# Side-Chain Recognition Between a Minibinder and a Muconolactone Isomerase Domain

The target is a muconolactone isomerase domain-containing protein.

Target sequence: MQYIVITRRRSEKFSDSEYTPERLAAETAAVRKLYGEGIVRHIWHRGDVGGACLLLEVESEDGVKSALDRLPLFGLGMQEAVSIVPLAPYRGFATE

Starting minibinder sequence: MSELVLEIMRELGVDEEILKGFSVDEFRAVMREIEDRLRERGASADDWADFYYFFGYLMKKYIRR

A model of the two together, with the target as the first chain:
């Protein structure tokens, strides 16, 4: 089942200096692992604020939360999910 | 778990049970100390990943709950 997840950096609680190269590299490495496992299908940086948009392939919203918990910035409380949207296939593409 | 992370934890005199009792500020201070030592020792991507997974889990479950 697919989900769109919109995240944001908690910039009101954490200065930019706390998003260190090491923390960001660890975040990237964790995303790459989730991508290789087929859990992250796509990810984009947001163009409006610090954060991301993720397309996740998981079984449930609990699966979304478990995947996000594997990301360093979420574990540290430096990023959070602001929207989690379950998706269904576009019905206009169905044959018959 | 990374052997390097475990070694640094031993050097600092911390383990999982001790860390669970830390305040947010104490926990963050220990994290910064471990980050500094990992950086000094040229820690691998896997070492950093193990560190953040373990400490992020502890932060969420025991420190920030």
């Amino acid at each position: 089942m697919q989900y769109i997840v919109i995240t944001r950096r908690r910039s009101e609680k954490f200065s930019d200096s706390e998003y260190t190269p090491e923390r960001l590299a660890a975040e990237t490495a964790a995303v790459r692992k989730l991508y290789g496992e087929g859990i992250v299908r796509h990810i984009w940086h947001r163009g409006d604020v610090g954060g991301a948009c993720l397309l996740l392939e998981v079984e449930s919203e609990d699966g979304v939360k478990s995947a996000l918990d594997r990301l360093p910035l979420f574990g540290l409380g430096m990023q959070e999910a602001v929207s989690i949207v379950p998706l269904a296939p576009y019905r206009g593409f169905a044959t018959e | 778990m990374s052997e390097l992370v475990l070694e640094i934890m031993r050097e600092l005199g911390v383990d999982e049970e001790i860390l669970k009792g830390f305040s947010v500020d104490e926990f963050r201070a220990v994290m910064r100390e471990i980050e500094d030592r990992l950086r000094e020792r040229g820690a691998s991507a896997d070492d950093w990943a193990d560190f953040y997974y373990f400490f992020g889990y502890l932060m969420k479950k025991y420190i920030r709950r």

All structures and binding outcomes described here are computed predictions, with no affinity measurements behind them.

## Step 1: p.Met31Phe

The mutation p.Met31Phe, in binder helix 3, ranks lower than the starting design, which remains the baseline. Both side chains rest against target Leu76, but with phenylalanine present, binder Tyr52 trades its contact with Leu76 for one with target Glu22, and binder Arg39 stops packing against that glutamate. The rigid ring may keep the local hydrophobic contact at the expense of the surrounding fit.

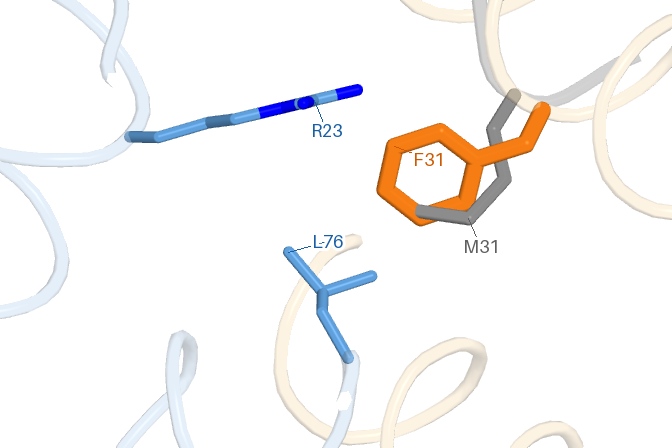
Close-up of p.Met31Phe, with the old side chain in gray, the new one in orange, and target Arg23 and Leu76 in blue. Each close-up shows one of several predicted models, with close polar atoms joined by dashes; only those that persist from model to model count as bonds in the text.

## Step 2: p.Met31Leu

With p.Met31Leu, predicted binding is greatly improved, and this design becomes the baseline. Leucine only grazes target Arg23 and Leu76, and binder Tyr53 loses its contact with target Arg70, so the contacts do not explain the gain. A compact, helix-friendly side chain, less flexible than methionine and smaller than phenylalanine, may help helix 3 settle into place.

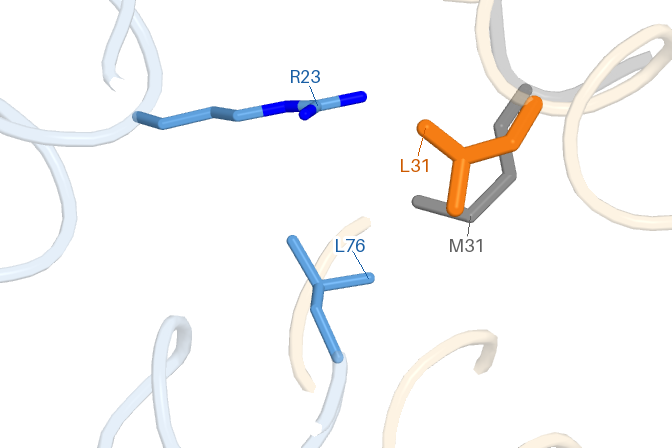
The p.Met31Leu site with target Arg23 and Leu76.

## Step 3: p.Phe55Met

In binder helix 4, p.Phe55Met leaves predicted binding essentially unchanged and is not carried forward. Neither side chain holds a persistent contact with the target, although binder Leu31 now sits more firmly against target Leu76. One sizeable hydrophobic residue appears able to stand in for another here.

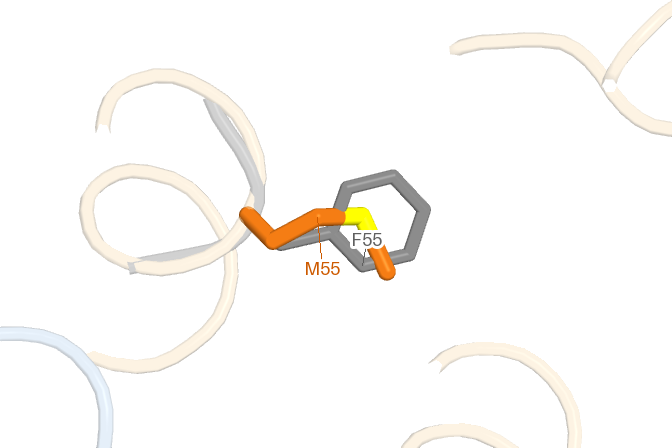
The p.Phe55Met site, with no target residue near enough to draw.

## Step 4: p.Lys60Trp

The helix 4 mutation p.Lys60Trp is strongly disfavored by the calculation, and lysine stays. In the baseline, it lies against target Asp69 and forms a salt bridge with it. With tryptophan, the binder cannot be placed reliably on the target. A bulky indole probably fits poorly beside this carboxylate, though the step does not separate added size from lost charge.

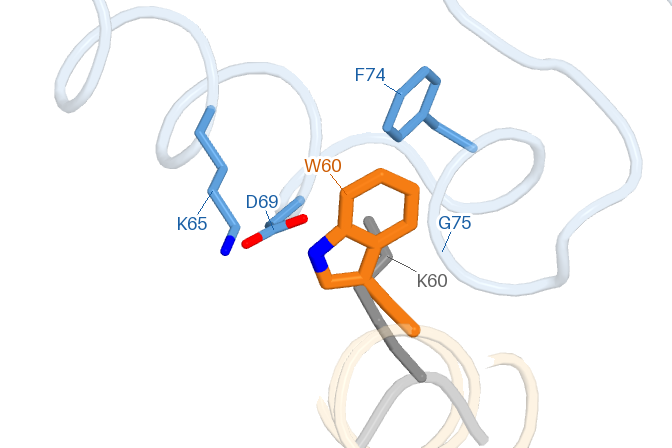
The p.Lys60Trp site with target Lys65, Asp69, Phe74 and Gly75.

## Step 5: p.Arg64Thr

In the binder's C-terminal loop, p.Arg64Thr is predicted to be tolerated, and the baseline stands. Arginine touches target Gly77 but also brings its positive charge near target Arg10. Threonine has no lasting target contact, while binder Lys60 gains one with target Gly75. Lost packing and relieved repulsion may cancel, or both may matter little.

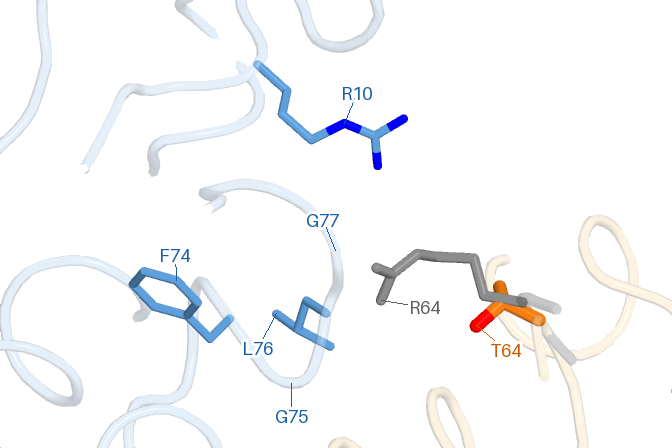
The p.Arg64Thr site with target Arg10 and the stretch from Phe74 to Gly77.

## Step 6: p.Tyr52Glu

Predicted binding is sharply reduced by p.Tyr52Glu, which is discarded. From helix 4, the tyrosine spans two helical segments of the target, touching Arg23 and Ala26 on one and Pro72 and Leu76 on the other. The glutamate variant has no dependable bound arrangement. A carboxylate is costly to desolvate and is probably a poor replacement for a broad ring on this largely nonpolar patch.

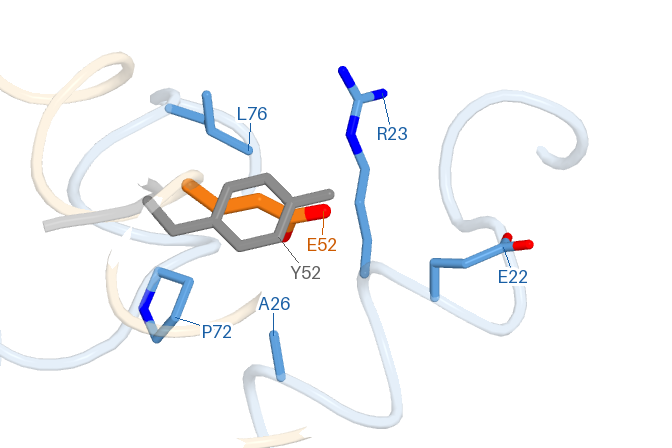
The p.Tyr52Glu site with target Glu22, Arg23, Ala26, Pro72 and Leu76.

## Step 7: p.Gly56Asn

One turn along helix 4, p.Gly56Asn ranks far lower than the baseline and is dropped. Glycine lightly brushes target Gly75 and Leu76. Asparagine presses against Gly75 and hydrogen-bonds to the backbone of target Leu71, but binder Tyr52 and Met59 both lose target Leu76. Binder Arg64 also moves away from the like charge of target Arg10. The added side chain seems to act as a wedge, costing more in hydrophobic packing than its hydrogen bond returns.

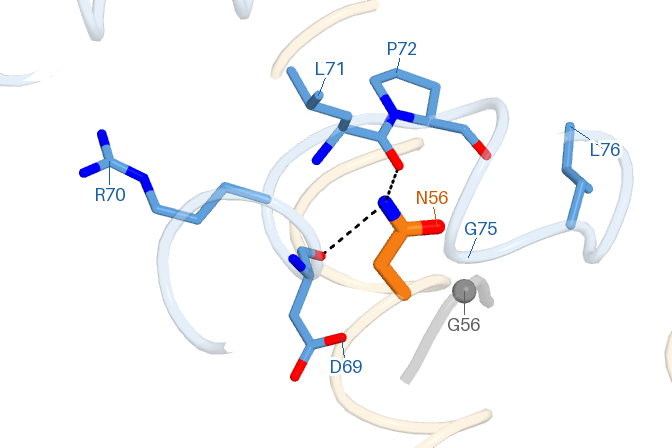
The p.Gly56Asn site with target Asp69 through Pro72, Gly75 and Leu76.

## Step 8: p.Arg28Met/p.Arg32Thr

The predicted effect of p.Arg28Met/p.Arg32Thr, both in helix 3, is negative, so the arginines remain. Binder Arg28 lies against target Phe14 and hydrogen-bonds to the backbone of target Leu76, whereas methionine merely skims target Arg23. Binder position 32 has only marginal contact with Arg23, before and after. The losses at position 28 are the likelier cause, but neither mutation is isolated.

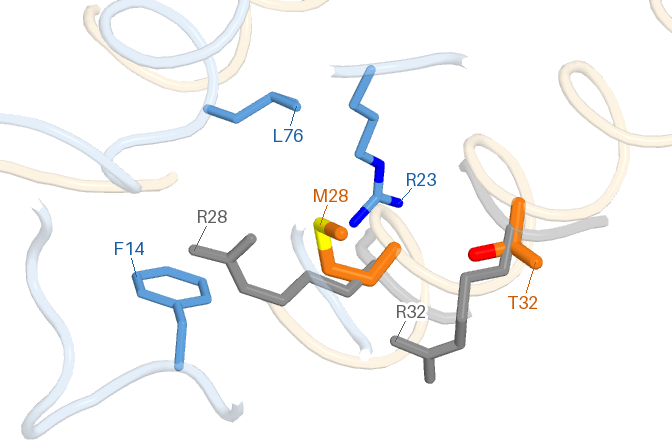
The p.Arg28Met/p.Arg32Thr sites with target Phe14, Arg23 and Leu76.

## Step 9: p.Gly56Asp

The mutation p.Gly56Asp is predicted to be severely damaging, and glycine is retained. No trustworthy model of the complex emerges. As with asparagine, there is probably too little room where helix 4 approaches target Gly75 and Leu76, and a negative charge near target Asp69 may add to the difficulty.

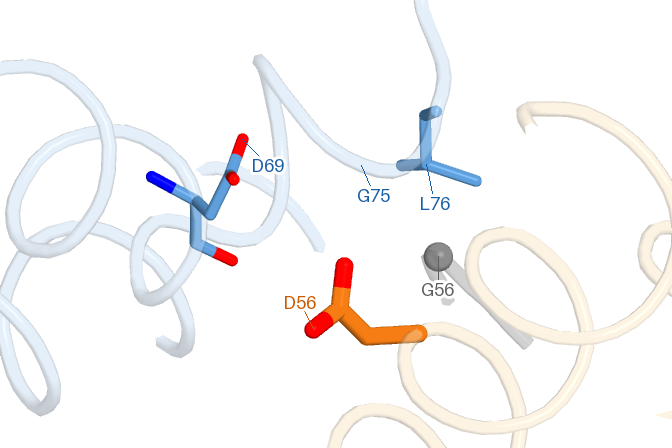
The p.Gly56Asp site with target Asp69, Gly75 and Leu76.

## Step 10: p.Leu31Lys/p.Arg32His

The calculation heavily disfavors p.Leu31Lys/p.Arg32His, leaving the baseline as it is. Both original helix 3 residues lie at the edge of target Arg23, with the leucine also near target Leu76; the variant's placement is too uncertain to assign contacts. Lysine plausibly brings an unwelcome charge into a hydrophobic position beside an arginine, although histidine may share the responsibility.

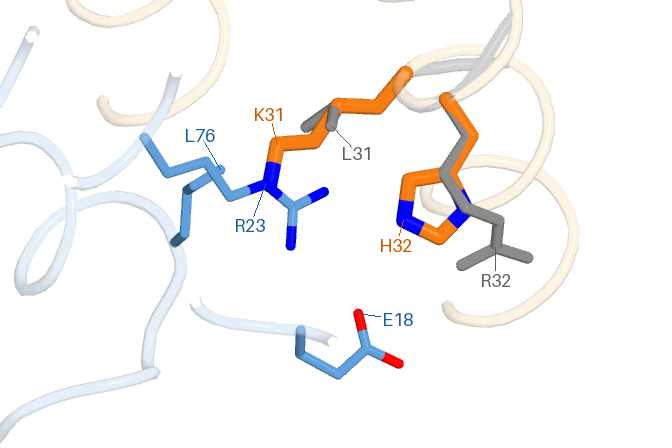
The p.Leu31Lys/p.Arg32His variant overlaid on the baseline's pose, with target Glu18, Arg23 and Leu76.

## Step 11: p.Arg28Trp/p.Glu35Gln

With p.Arg28Trp/p.Glu35Gln in helix 3, predicted binding is greatly reduced, and the pair is not adopted. In the baseline, binder Arg28 engages target Phe14 and the Leu76 backbone, while binder Glu35 forms a salt bridge with target Arg23. The variant has no well-defined binding mode. Neutral glutamine cannot preserve the ion pair, but this step alone cannot show which mutation is responsible.

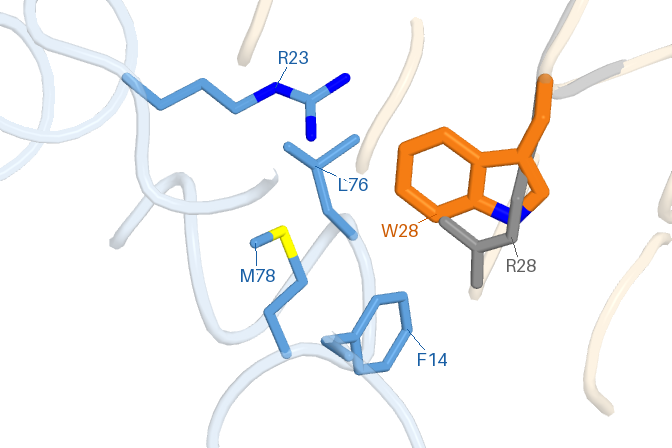
The p.Arg28Trp site of the variant overlaid on the baseline's pose, with target Phe14, Arg23, Leu76 and Met78.

## Step 12: p.Arg28Trp

On its own, p.Arg28Trp is predicted to be advantageous and joins Leu31 in the baseline. Tryptophan gives up arginine's backbone hydrogen bond but spreads across target Phe14, Arg23, Leu76 and Met78, a mostly hydrophobic surface that seems well matched to an indole. Binder Tyr52, Tyr53 and Met59 gain contacts with target Glu22, Arg70 and Gly75, respectively, while binder Arg39 loses its packing against Glu22.

This design differs from that of step 11 only at position 35. The earlier drop therefore traces to p.Glu35Gln, probably through loss of the salt bridge.

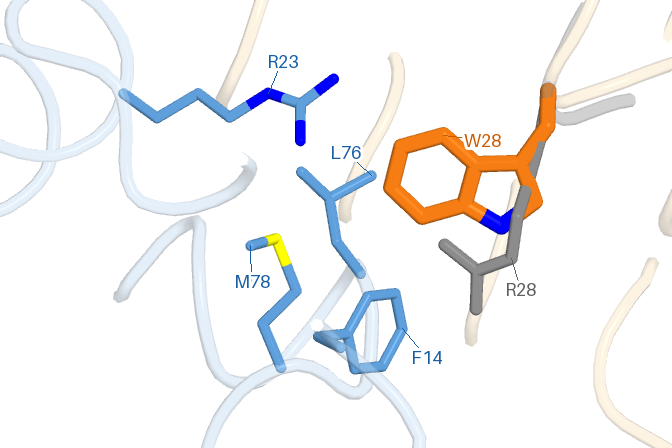
The p.Arg28Trp site with target Phe14, Arg23, Leu76 and Met78.

## Step 13: p.Asp46Glu

The helix 4 mutation p.Asp46Glu ranks about level with the baseline and is not kept. Neither acid engages the target consistently, so lengthening the side chain while keeping its charge presumably alters little at the interface.

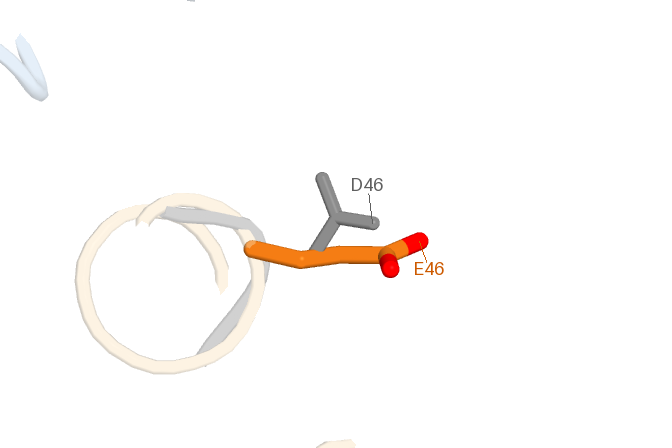
The p.Asp46Glu site, with no target residue within drawing distance.

## Step 14: p.Arg39His/p.Lys60Asn

The pair p.Arg39His/p.Lys60Asn is favored by the calculation, and both mutations enter the baseline. In helix 3, His39 replaces a salt bridge to target Glu22 with packing against the same residue. In helix 4, Asn60 exchanges the salt bridge to target Asp69 for a hydrogen bond, stays against target Gly75, and adds a hydrogen bond between its own backbone and that of the glycine. Target Leu76 gains contact with binder Leu31 and loses it with binder Tyr52.

Shorter polar side chains may allow a closer fit that outweighs the lost ion pairs, but neither mutation can be credited separately.

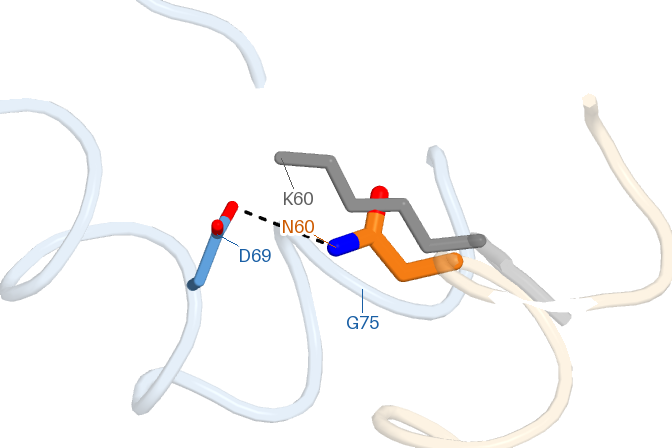
The p.Lys60Asn site with target Asp69 and Gly75.

## Step 15: p.Trp28Arg

The reversion p.Trp28Arg has a strongly negative predicted effect, so tryptophan stays. Arginine keeps the contact with target Phe14 but not those with Arg23, Leu76 and Met78. Farther away, binder Tyr52 leaves target Glu22, and binder Asn60 and Arg64 lose their hydrogen bonds to the target Gly75 backbone. The indole appears to help seat the whole binder as well as cover its own patch.

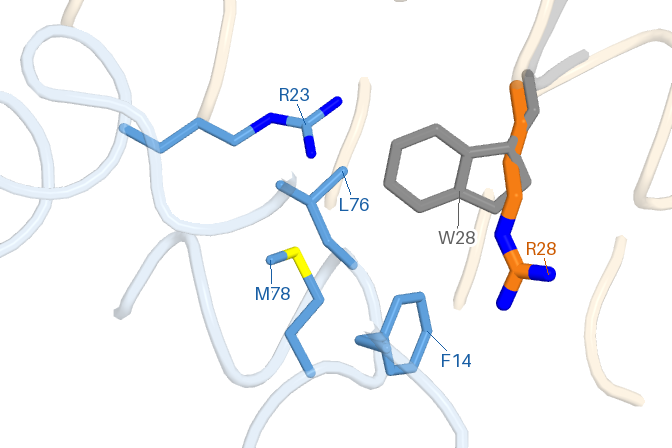
The p.Trp28Arg site with target Phe14, Arg23, Leu76 and Met78.

## Step 16: p.Arg64Ser

Predicted binding is about unchanged by p.Arg64Ser, and the baseline keeps arginine. This loop residue now hydrogen-bonds to the backbone of target Phe74 and Gly75 and touches Gly77, while still lying near target Arg10. Serine maintains none of these interactions. Together with step 5, this suggests that a terminal residue can look well connected yet contribute little overall.

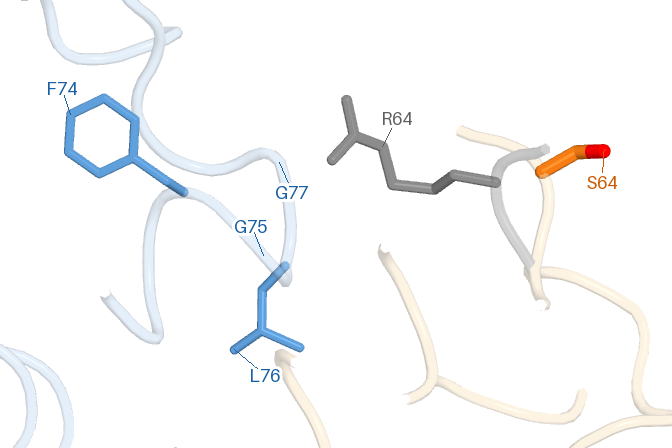
The p.Arg64Ser site with target Phe74, Gly75, Leu76 and Gly77.

## Step 17: p.Phe55Arg

The mutation p.Phe55Arg is predicted to be highly damaging and is set aside. Phenylalanine makes only glancing contact with target Leu76, yet the arginine variant cannot be positioned with any certainty. Lost contacts hardly explain this. Since methionine is tolerated in step 3, the position probably needs hydrophobic character, perhaps to support the packing of helix 4 within the binder.

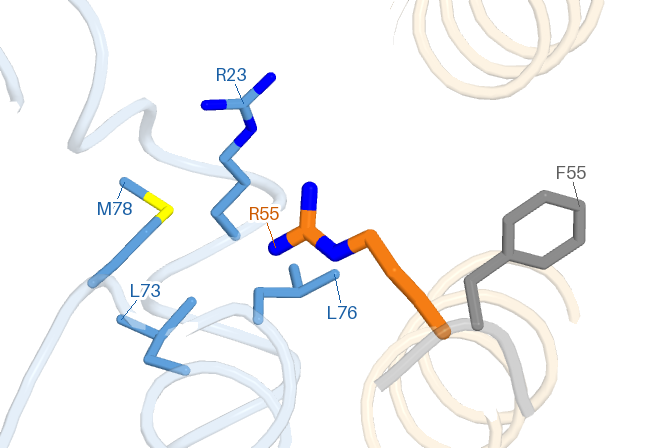
The p.Phe55Arg variant overlaid on the baseline's pose, with target Arg23, Leu73, Leu76 and Met78.

## Step 18: p.Trp48Asn

In helix 4, p.Trp48Asn ranks lower and is not carried forward. Tryptophan lies against target Glu22, whereas asparagine scarcely reaches Glu22 and Ala26. Binder His39 switches from packing to hydrogen bonding with Glu22, and binder Trp28 loses target Arg23 and Met78. New contacts from binder Ala45 and Tyr52 to target Ala25 and Leu76, respectively, apparently do not compensate. The large ring may brace an orientation that benefits distant parts of the interface.

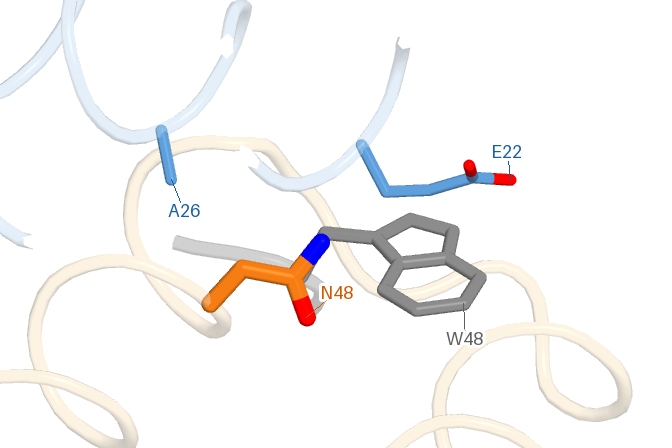
The p.Trp48Asn site with target Glu22 and Ala26.

## Step 19: p.Glu35Gln/p.Asn60His

The combination p.Glu35Gln/p.Asn60His ranks far lower, and the baseline holds. It removes the charge that pairs with target Arg23 and replaces the asparagine that hydrogen-bonds to target Asp69 and Gly75. No reliable bound structure results. Steps 11 and 12 make p.Glu35Gln a likely cause, although the histidine ring may also fit poorly at position 60.

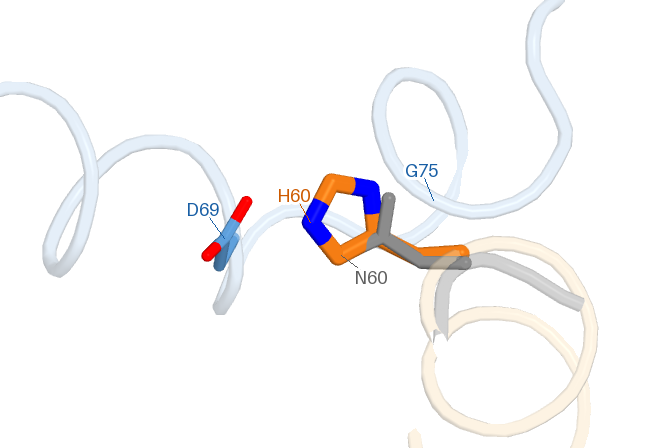
The p.Asn60His site of the variant overlaid on the baseline's pose, with target Asp69 and Gly75.

## What the target asks of a binder

The best design carries p.Arg28Trp/p.Met31Leu/p.Arg39His/p.Lys60Asn. It ranks far higher than the starting design, and its interface is predicted with confidence.

Final sequence: MSELVLEIMRELGVDEEILKGFSVDEFWAVLREIEDRLHERGASADDWADFYYFFGYLMNKYIRR

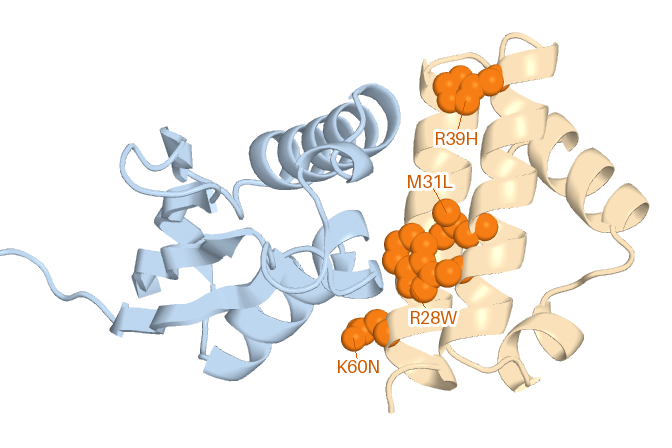
The whole final complex, with the target in pale blue, the binder in pale orange, and side chains that differ from the start as orange spheres.

The predictions favor aromatic coverage of the target surface around Arg23 and Leu76. Binder Trp28 covers those residues along with target Phe14 and Met78, binder Tyr52 reaches from target Glu22, Arg23 and Ala26 to Pro72, and binder Trp48 rests on Glu22. Beside these anchors, leucine is preferred to methionine or phenylalanine at binder position 31, and position 55 accepts either phenylalanine or methionine.

Among polar contacts, the calculation favors an acid at binder position 35, opposite target Arg23. The starting salt bridges to target Glu22 and Asp69 are replaceable: binder His39 and Asn60, tested as a pair, rank higher with packing and hydrogen bonds instead. Binder positions 46 and 64 are indifferent to the substitutions tried.

The changes to avoid in the binder, according to the predictions, are replacing the aromatic anchors with smaller or charged residues, neutralizing Glu35, putting a bulky ring at position 60, and introducing a positive charge at position 55 or, probably, 31. Position 56 is best left as glycine, which appears to let helix 4 lie close against target Gly75 and Leu76.